Target, a SET domain-containing protein from Pontiella: MPNMHKLEVRDSRIHGKGVYAIEPIDKGAKIGTYHGHRTEEDDTYVLWVTDEDGVEYGVNGYTNLKFLNHSCEPNAEFDGEELHALRAIDPGDEITFHYGNLFVEWLESEK

Starting binder, a nanobody: EVQLVESGGGLVQAGGSLRLSCAASGSTENIIWQRWYRQAPGKQRELVASINSRGRTKYVDSVKGRFTISRDNAENTLYLQMNSLKPEDTAVYYCWDLSKSINGREYWGQGTQVTVSS

Backbone model:
């Protein structure tokens, strides 16, 4: 169940829109769930998840978490569809996660 | 889902040329990075050439000046023009696409055999 009251979307200093905390979030806390339609089709806002049987599926997101930006030093990470804080997050902080090594390599190729 | 199908492989004499094609189908509008890899028998798969979303290309040293990666966005097709082929270019060649999603998705073709005889 997403908690839209704890987060807001604004212009990001990183890229485009970003997701921001509007109240404190403790280290290890569940920030939210990446809600979306299960899919085998790729798209801009699809989060790819591996289930406990090793089967990969996509979640085509439609909530605020689809605006999460990448950081090489993120303050959050996904466990399946659930986003968790890696450390305490203050109100006004942008919430980020690591998009993966291929994304980082692609960014370098674009420089 | 993106599907990649390579073609254009075959047997060719050393010094000859081949043009490989990789046709992409499905949800191709989010592809942001494309590569050719190759794998010779008993060896690890190696990067041959890449082309990024801005059209910038890179090549492994052993193929520079002989191979050219290019693409036709209207046909969703990636190419590898291989000239001055050598027996050491013998390998299965694979195309590879990276799709832009939240945490990225890579797609591989099935491969096409290139055999260069002396």
């Amino acid at each position: 169940m997403p908690n839209m009251h704890k987060l807001e979307v604004r212009d990001s200093r990183i890229h485009g829109k970003g997701v921001y905390a509007i109240e404190p979030i403790d280290k290890g806390a569940k920030i939210g769930t990446y809600h979306g339609h299960r899919t085998e089709e790729d798209d801009t806002y699809v989060l790819w998840v591996t289930d406990e049987d090793g089967v990969e599926y996509g979640v085509n997101g439609y909530t605020n978490l689809k605006f999460l930006n990448h950081s090489c030093e993120p303050n959050a990470e996904f466990d399946g569809e659930e986003l968790h804080a890696l450390r305490a997050i203050d109100p006004g902080d942008e919430i980020t996660f690591h998009y993966g090594n291929l994304f980082v390599e692609w960014l370098e190729s674009e420089k | 889902e993106v599907q990649l199908v390579e073609s254009g492989g075959g047997l060719v004499q050393a010094g000859g040329s081949l043009r490989l094609s990789c046709a992409a189908s499905g949800s191709t509008e989010n592809i942001i990075w494309q590569r050719w890899y190759r794998q010779a028998p008993g060896k690890q798969r190696e990067l041959v050439a890449s082309i990024n979303s801005r059209g910038r290309t890179k090549y492994v040293d052993s193929v520079k000046g002989r191979f050219t990666i290019s693409r036709d966005n209207a046909e969703n097709t990636l190419y590898l023009q291989m000239n001055s082929l050598k027996p050491e270019d013998t390998a299965v060649y694979y195309c590879w696409d990276l799709s832009k999603s939240i945490n990225g998705r890579e797609y591989w073709g099935q491969g096409t055999q290139v055999t260069v005889s002396s």

The target site comprises an acidic loop (Glu40 to Asp43), strand residues Val46 to Trp48 and Glu56, and a helix bearing Leu102, Trp106 and Glu110. Numbering is sequential along each chain, and all mutations are in the binder. Nothing here is measured; both structures and outcomes are computed predictions. Each step is compared with the parent, the best design so far.

## Step 1

Q: Binder Asn52 hydrogen-bonds to target Ser109, while Arg105 lies against target Trp48 and pairs with Glu56. In what direction, if any, would p.Asn52Gln/p.Arg105Ile move binding?

A: Sharply downward, by prediction. No reliable pose emerges. Isoleucine cannot form the salt bridge, though either mutation could be responsible.

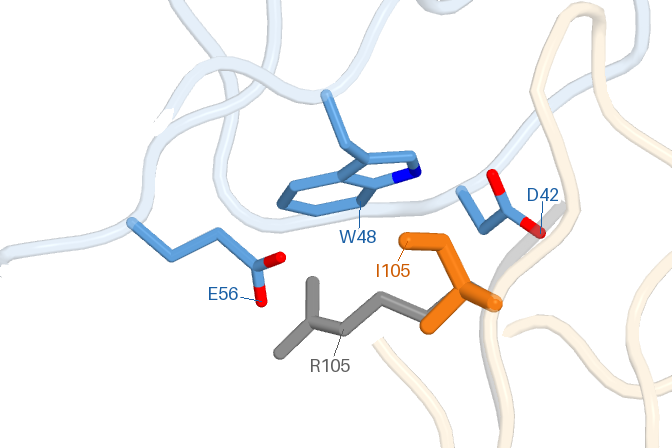
p.Arg105Ile, old side chain gray and new orange, with target Asp42, Trp48 and Glu56 in blue. Throughout, dashed lines are the polar contacts of just the one model drawn; the discussion ignores those that don't recur across predictions.

## Step 2

Q: Binder Asn103 touches target Leu47 and Trp48, and Tyr107 rests on target Asp42. What happens to binding with p.Asn103Asp/p.Tyr107Arg?

A: Predicted binding deteriorates greatly. The binder's placement is uncertain; two new charges may suit these packed positions poorly.

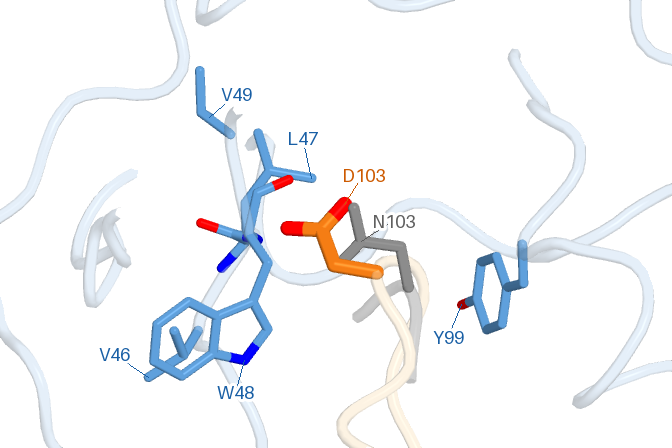
p.Asn103Asp overlaid on the parent's pose, with target Leu47, Trp48 and Tyr99.

## Step 3

Q: Binder Ser53 hydrogen-bonds to target Glu110, and Arg105 pairs with target Glu56. Does p.Ser53Gly/p.Arg105Glu raise, lower or preserve binding?

A: It lowers predicted binding severely. No dependable complex results. Glycine lacks the hydroxyl, and glutamate would plausibly repel target Glu56.

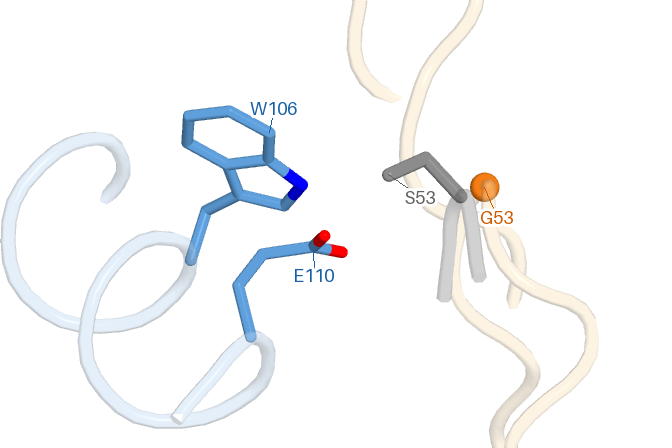
p.Ser53Gly overlaid on the parent's pose, with target Trp106 and Glu110.

## Step 4

Q: Binder Leu98 sits against target Leu102 and Trp106, and Tyr107 against target Asp42. Is p.Leu98Thr/p.Tyr107Asp likely to make the binder stickier?

A: No, it is predicted to be far less sticky. The pose is unresolved, but lost hydrophobic packing and an acid facing an acid are both suspects.

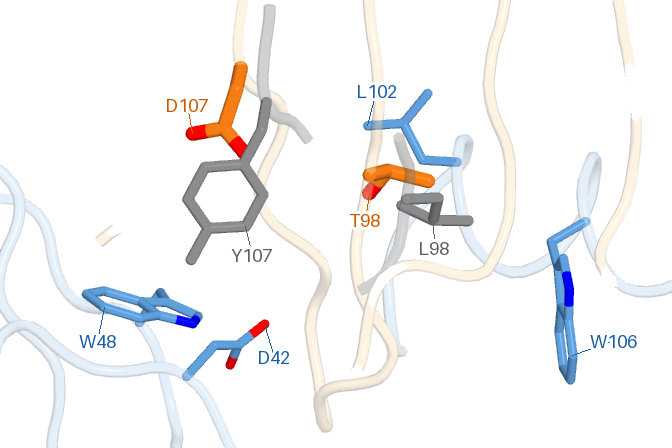
p.Leu98Thr/p.Tyr107Asp with target Asp42, Leu102 and Trp106.

## Step 5

Q: Binder Lys100 grazes target Asp43 and Thr44, while Arg105 engages target Trp48 and Glu56. Which way, if any, would p.Lys100Gly/p.Arg105Asn move binding?

A: Far downward, as modelled. The new contacts are uncertain. Shedding positive charge probably hurts at this acidic site.

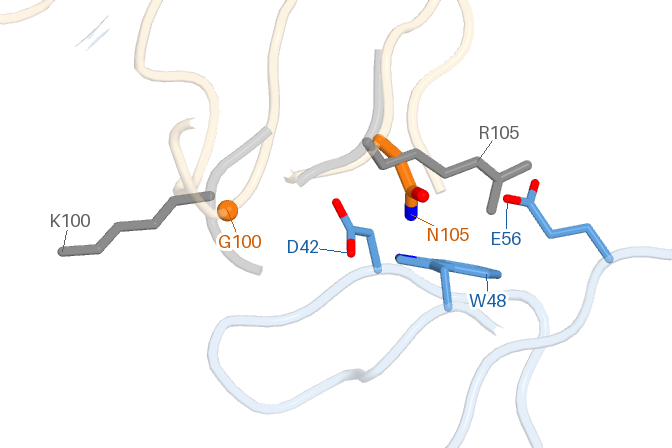
p.Lys100Gly/p.Arg105Asn overlaid on the parent's pose, with target Asp42, Trp48 and Glu56.

## Step 6

Q: Binder Ser99 hydrogen-bonds to target Asp42. What happens when the binder carries p.Ser99Asp?

A: Computed binding deteriorates drastically. No convincing pose remains, presumably because a hydrogen-bond donor becomes a carboxylate that repels its former partner.

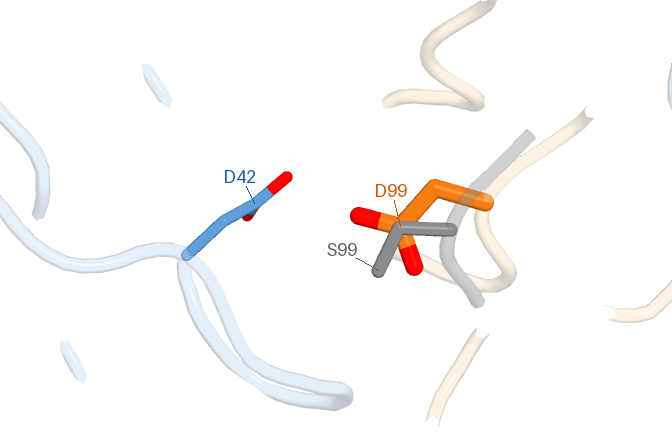
p.Ser99Asp with target Asp42.

## Step 7

Q: Binder Ser27 and Asn30 hydrogen-bond to target Glu41 and Thr44, respectively. Does p.Ser27His/p.Asn30Arg raise, lower or preserve binding?

A: It roughly preserves predicted binding, and the parent stays. His27 only brushes target Glu41, while Arg30 forms a salt bridge with target Asp43. Loss and gain may cancel.

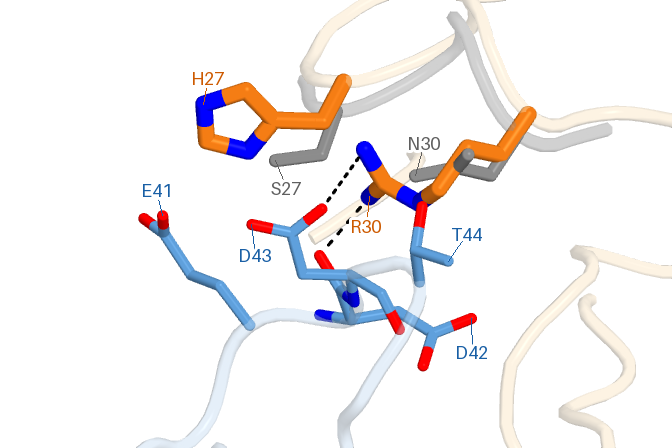
p.Ser27His/p.Asn30Arg with target Glu41 through Thr44.

## Step 8

Q: Binder Arg105 contacts target Trp48 and Glu56. Is p.Arg105Ser alone likely to make the binder stickier?

A: No, far less sticky, by prediction. The binder cannot be placed reliably. This isolates the arginine's importance, probably because it offers both a long packing surface and a positive tip.

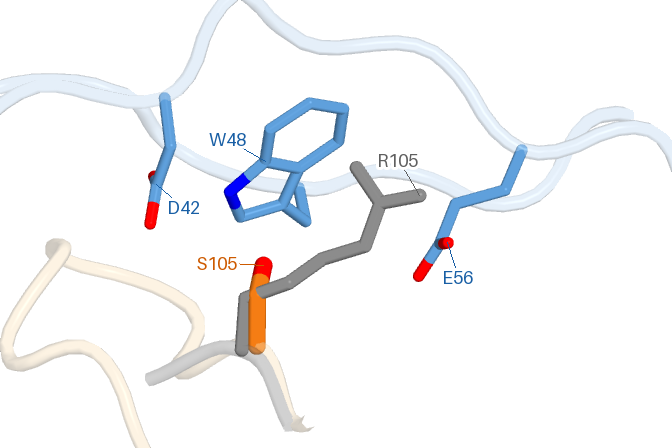
p.Arg105Ser overlaid on the parent's pose, with target Trp48 and Glu56.

## Step 9

Q: Binder Asn52 hydrogen-bonds to the backbone of target Ser109, and Ser99 to target Asp42. In what direction, if any, would p.Asn52His/p.Ser99Gly move binding?

A: Steeply downward, as computed. There is no trustworthy pose. Histidine may crowd the helix, and glycine cannot replace the serine hydroxyl.

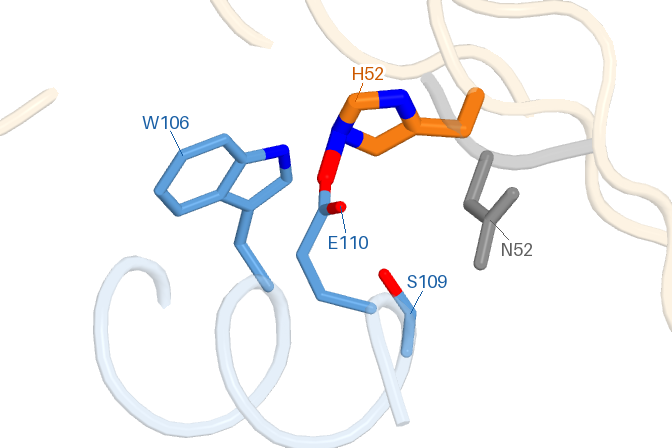
p.Asn52His with target Trp106, Ser109 and Glu110.

## Step 10

Q: Binder Ile32 meets target Trp106 through packing and a backbone hydrogen bond. What happens to binding with p.Ile32Leu?

A: Predicted binding stays about level, so the starting design remains the parent. Leucine keeps both interactions, suggesting that either isomer fits.

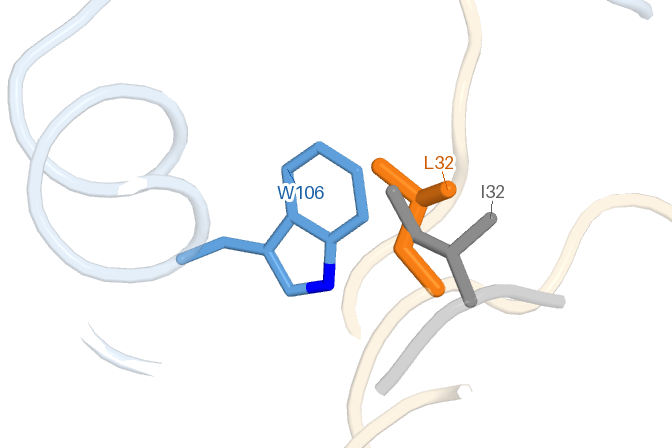
p.Ile32Leu with target Trp106.

## Step 11

Q: Binder Arg56 hydrogen-bonds to the backbone of target Lys111, and Ile102 nestles among target Tyr45, Val46, Leu47 and Phe97. Does p.Arg56Ser/p.Ile102Asp raise, lower or preserve binding?

A: It lowers modelled binding greatly. The pose is uncertain. A charge in a hydrophobic pocket is a likely cost, though losing the arginine may contribute.

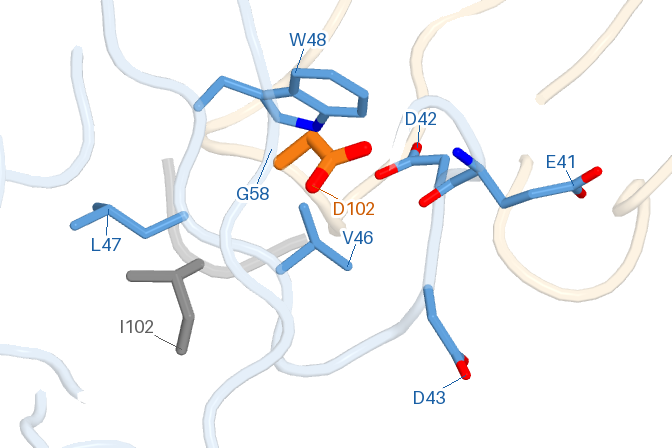
p.Ile102Asp overlaid on the parent's pose, with target Val46, Leu47 and Trp48.

## Step 12

Q: Binder Glu29 has no consistent contact with the target. Is p.Glu29Arg likely to make the binder stickier?

A: Yes, it is predicted to be stickier and becomes the parent. Arg29 forms a salt bridge with target Asp43. Reversing the charge probably suits the acidic loop.

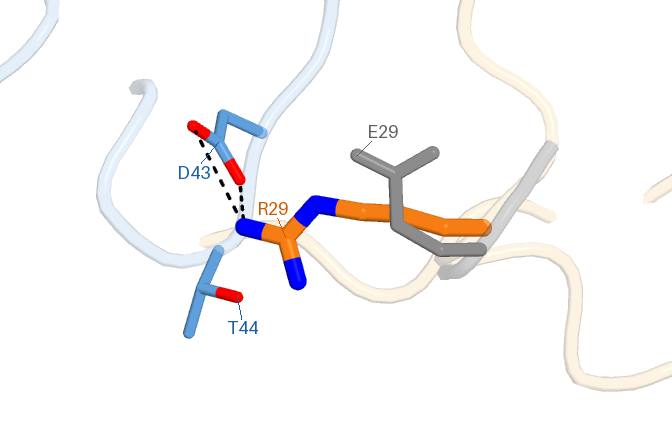
p.Glu29Arg with target Asp43 and Thr44.

## Step 13

Q: Binder Trp33 covers target Glu105, Trp106 and Ser109. Which way, if any, would p.Trp33Leu move binding?

A: Downward, by prediction. Leu33 reaches only target Ser109, and binder Ile32 loses its hydrogen bond to target Trp106. Leucine seems too small to span this helix face.

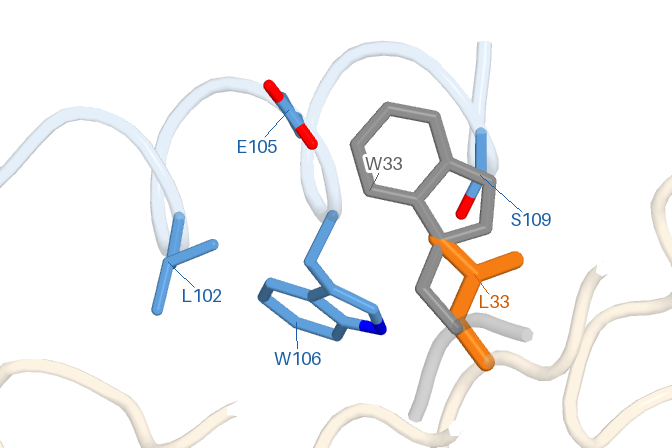
p.Trp33Leu with target Glu105, Trp106 and Ser109.

## Step 14

Q: Binder Ser53 hydrogen-bonds to target Glu110, while Ile102 fills its pocket, now including target Tyr34 and Lys66. What happens with p.Ser53Thr/p.Ile102Met?

A: Predicted binding improves, and both mutations join the parent. Thr53 keeps target Glu110 and adds a hydrogen bond to Trp106. Met102 touches the same residues as isoleucine. The added bond or methionine's flexibility could explain the gain.

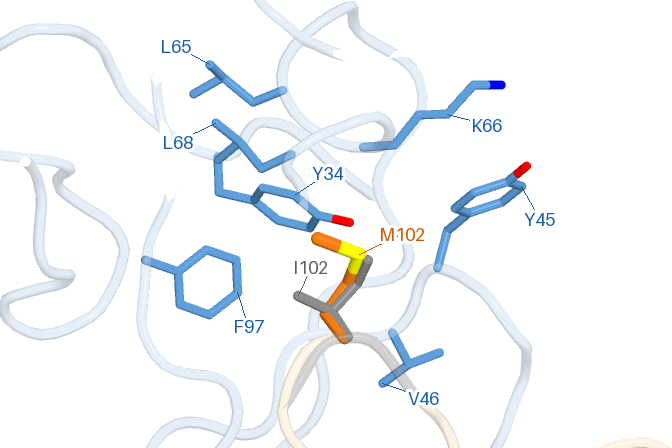
p.Ile102Met with target Tyr34, Tyr45, Val46, Lys66 and Phe97.

## Step 15

Q: Binder Ser27 hydrogen-bonds to target Glu41, and Gly104 skims target Trp48 and Tyr99. Does p.Ser27Tyr/p.Gly104Arg raise, lower or preserve binding?

A: It lowers computed binding. Tyr27 leans on target Asp42, and Arg104 on target Tyr99 and Phe103. Binder positions 27, 29 and 30 lose polar bonds to the target's loop, perhaps outweighing the new packing.

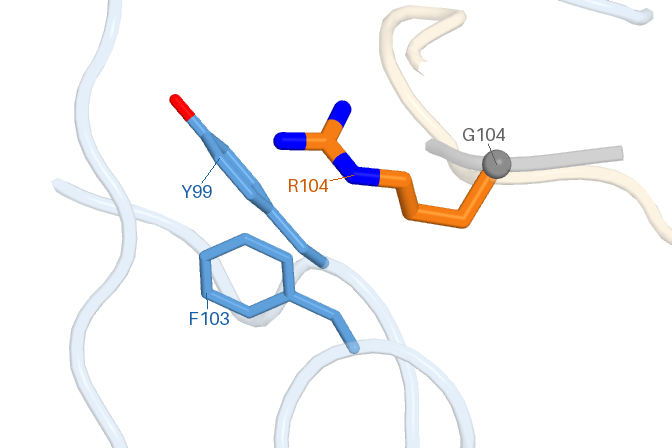
p.Gly104Arg with target Tyr99 and Phe103.

## Step 16

Q: Binder Thr53 hydrogen-bonds to target Trp106 and Glu110, and Ser101 to target Trp48. Is p.Thr53His/p.Ser101Gly likely to make the binder stickier?

A: No, it is expected to be less sticky. His53 retains only its backbone bond to target Glu110, and Gly101 hardly reaches the target. Losing either hydroxyl could matter.

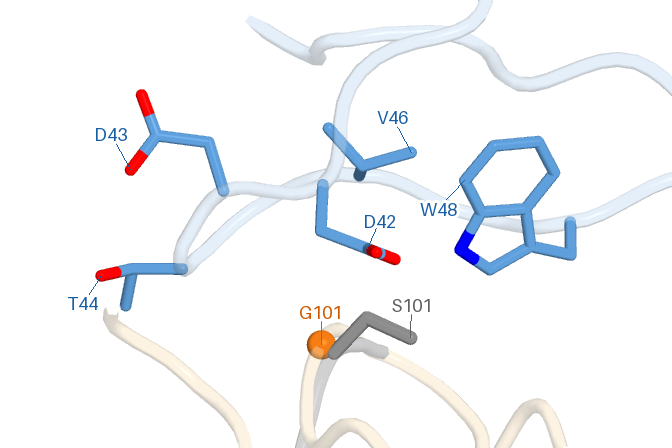
p.Ser101Gly with target Asp43, Thr44, Val46 and Trp48.

## Step 17

Q: Binder Leu98 rests on target Leu102. In what direction, if any, would p.Leu98Ile move binding?

A: Far downward, as modelled. Ile98 still touches target Leu102, so local contacts do not explain the drop. Binder Arg29 and Asn30 lose polar bonds; branching nearer the backbone may shift the loops.

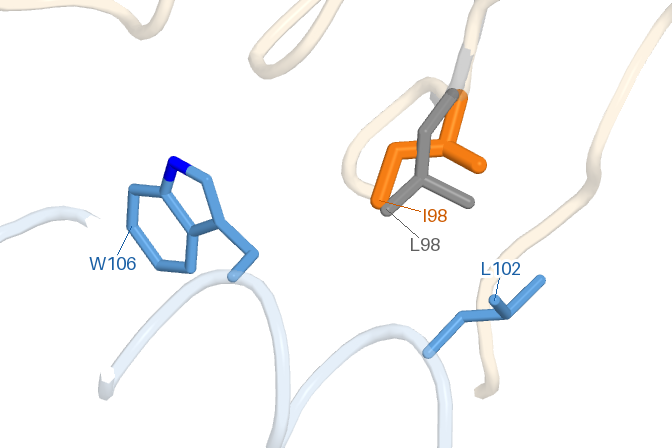
p.Leu98Ile with target Leu102 and Trp106.

## Step 18

Q: Binder Ile32 contacts target Trp106, while Gly104 only grazes target Trp48 and Tyr99. What happens with p.Ile32Leu/p.Gly104Val?

A: Predicted binding improves, and both mutations are kept. Both new side chains reach target Phe103, and Leu32 retains target Trp106. This hydrophobic packing apparently outweighs polar bonds lost by binder Arg29 and Asn30, including the salt bridge. Leucine alone is neutral in step 10, but on a different parent, so credit remains unassigned.

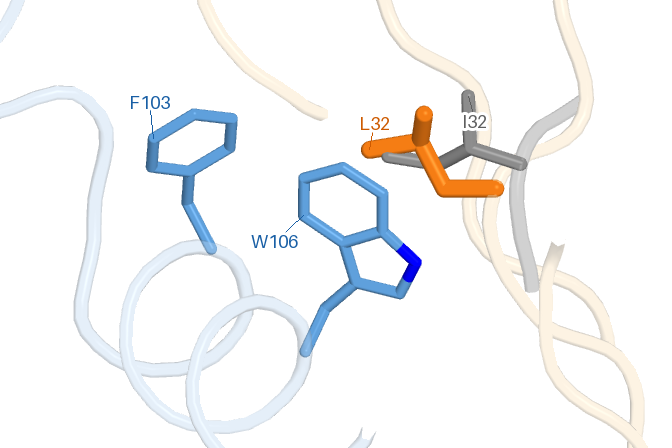
p.Ile32Leu with target Phe103 and Trp106.

## The resulting design

The best design carries p.Glu29Arg/p.Ile32Leu/p.Ser53Thr/p.Ile102Met/p.Gly104Val. Its interface is confidently modelled, and its predicted binding is far better than the starting binder's.

Final sequence: EVQLVESGGGLVQAGGSLRLSCAASGSTRNILWQRWYRQAPGKQRELVASINTRGRTKYVDSVKGRFTISRDNAENTLYLQMNSLKPEDTAVYYCWDLSKSMNVREYWGQGTQVTVSS

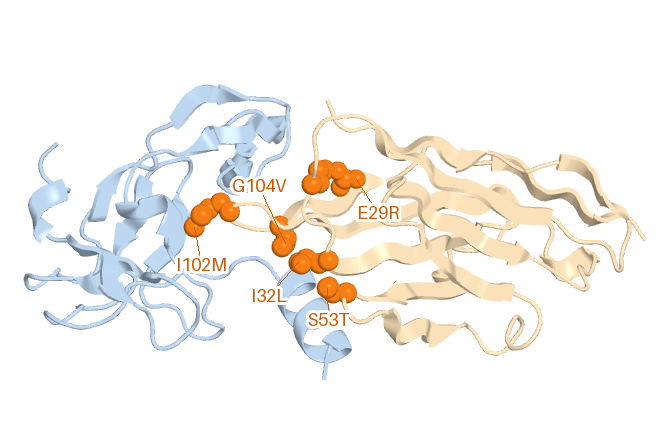
The final complex, target pale blue and binder pale orange, with side chains that differ from the start as orange spheres.

Along the target's strand and nearby pocket, the predictions favor a hydrophobic residue such as methionine at binder position 102, with Arg105 serving both target Trp48 and Glu56. Near the acidic loop, they favor a small hydrogen-bond donor at binder position 99 and arginine over glutamate at 29.

Against the target's helix, they favor the binder's broad Trp33, leucine specifically at 98, and compact polar side chains such as Asn52 and Thr53. Binder Leu32 and Val104 together add aliphatic cover for target Phe103.

The predictions disfavor acids facing the acidic loop or the pocket, loss of binder Arg105, and a smaller side chain at 33. Even an isomer swap deserves caution, since one is tolerated at binder position 32 and another is very costly at 98.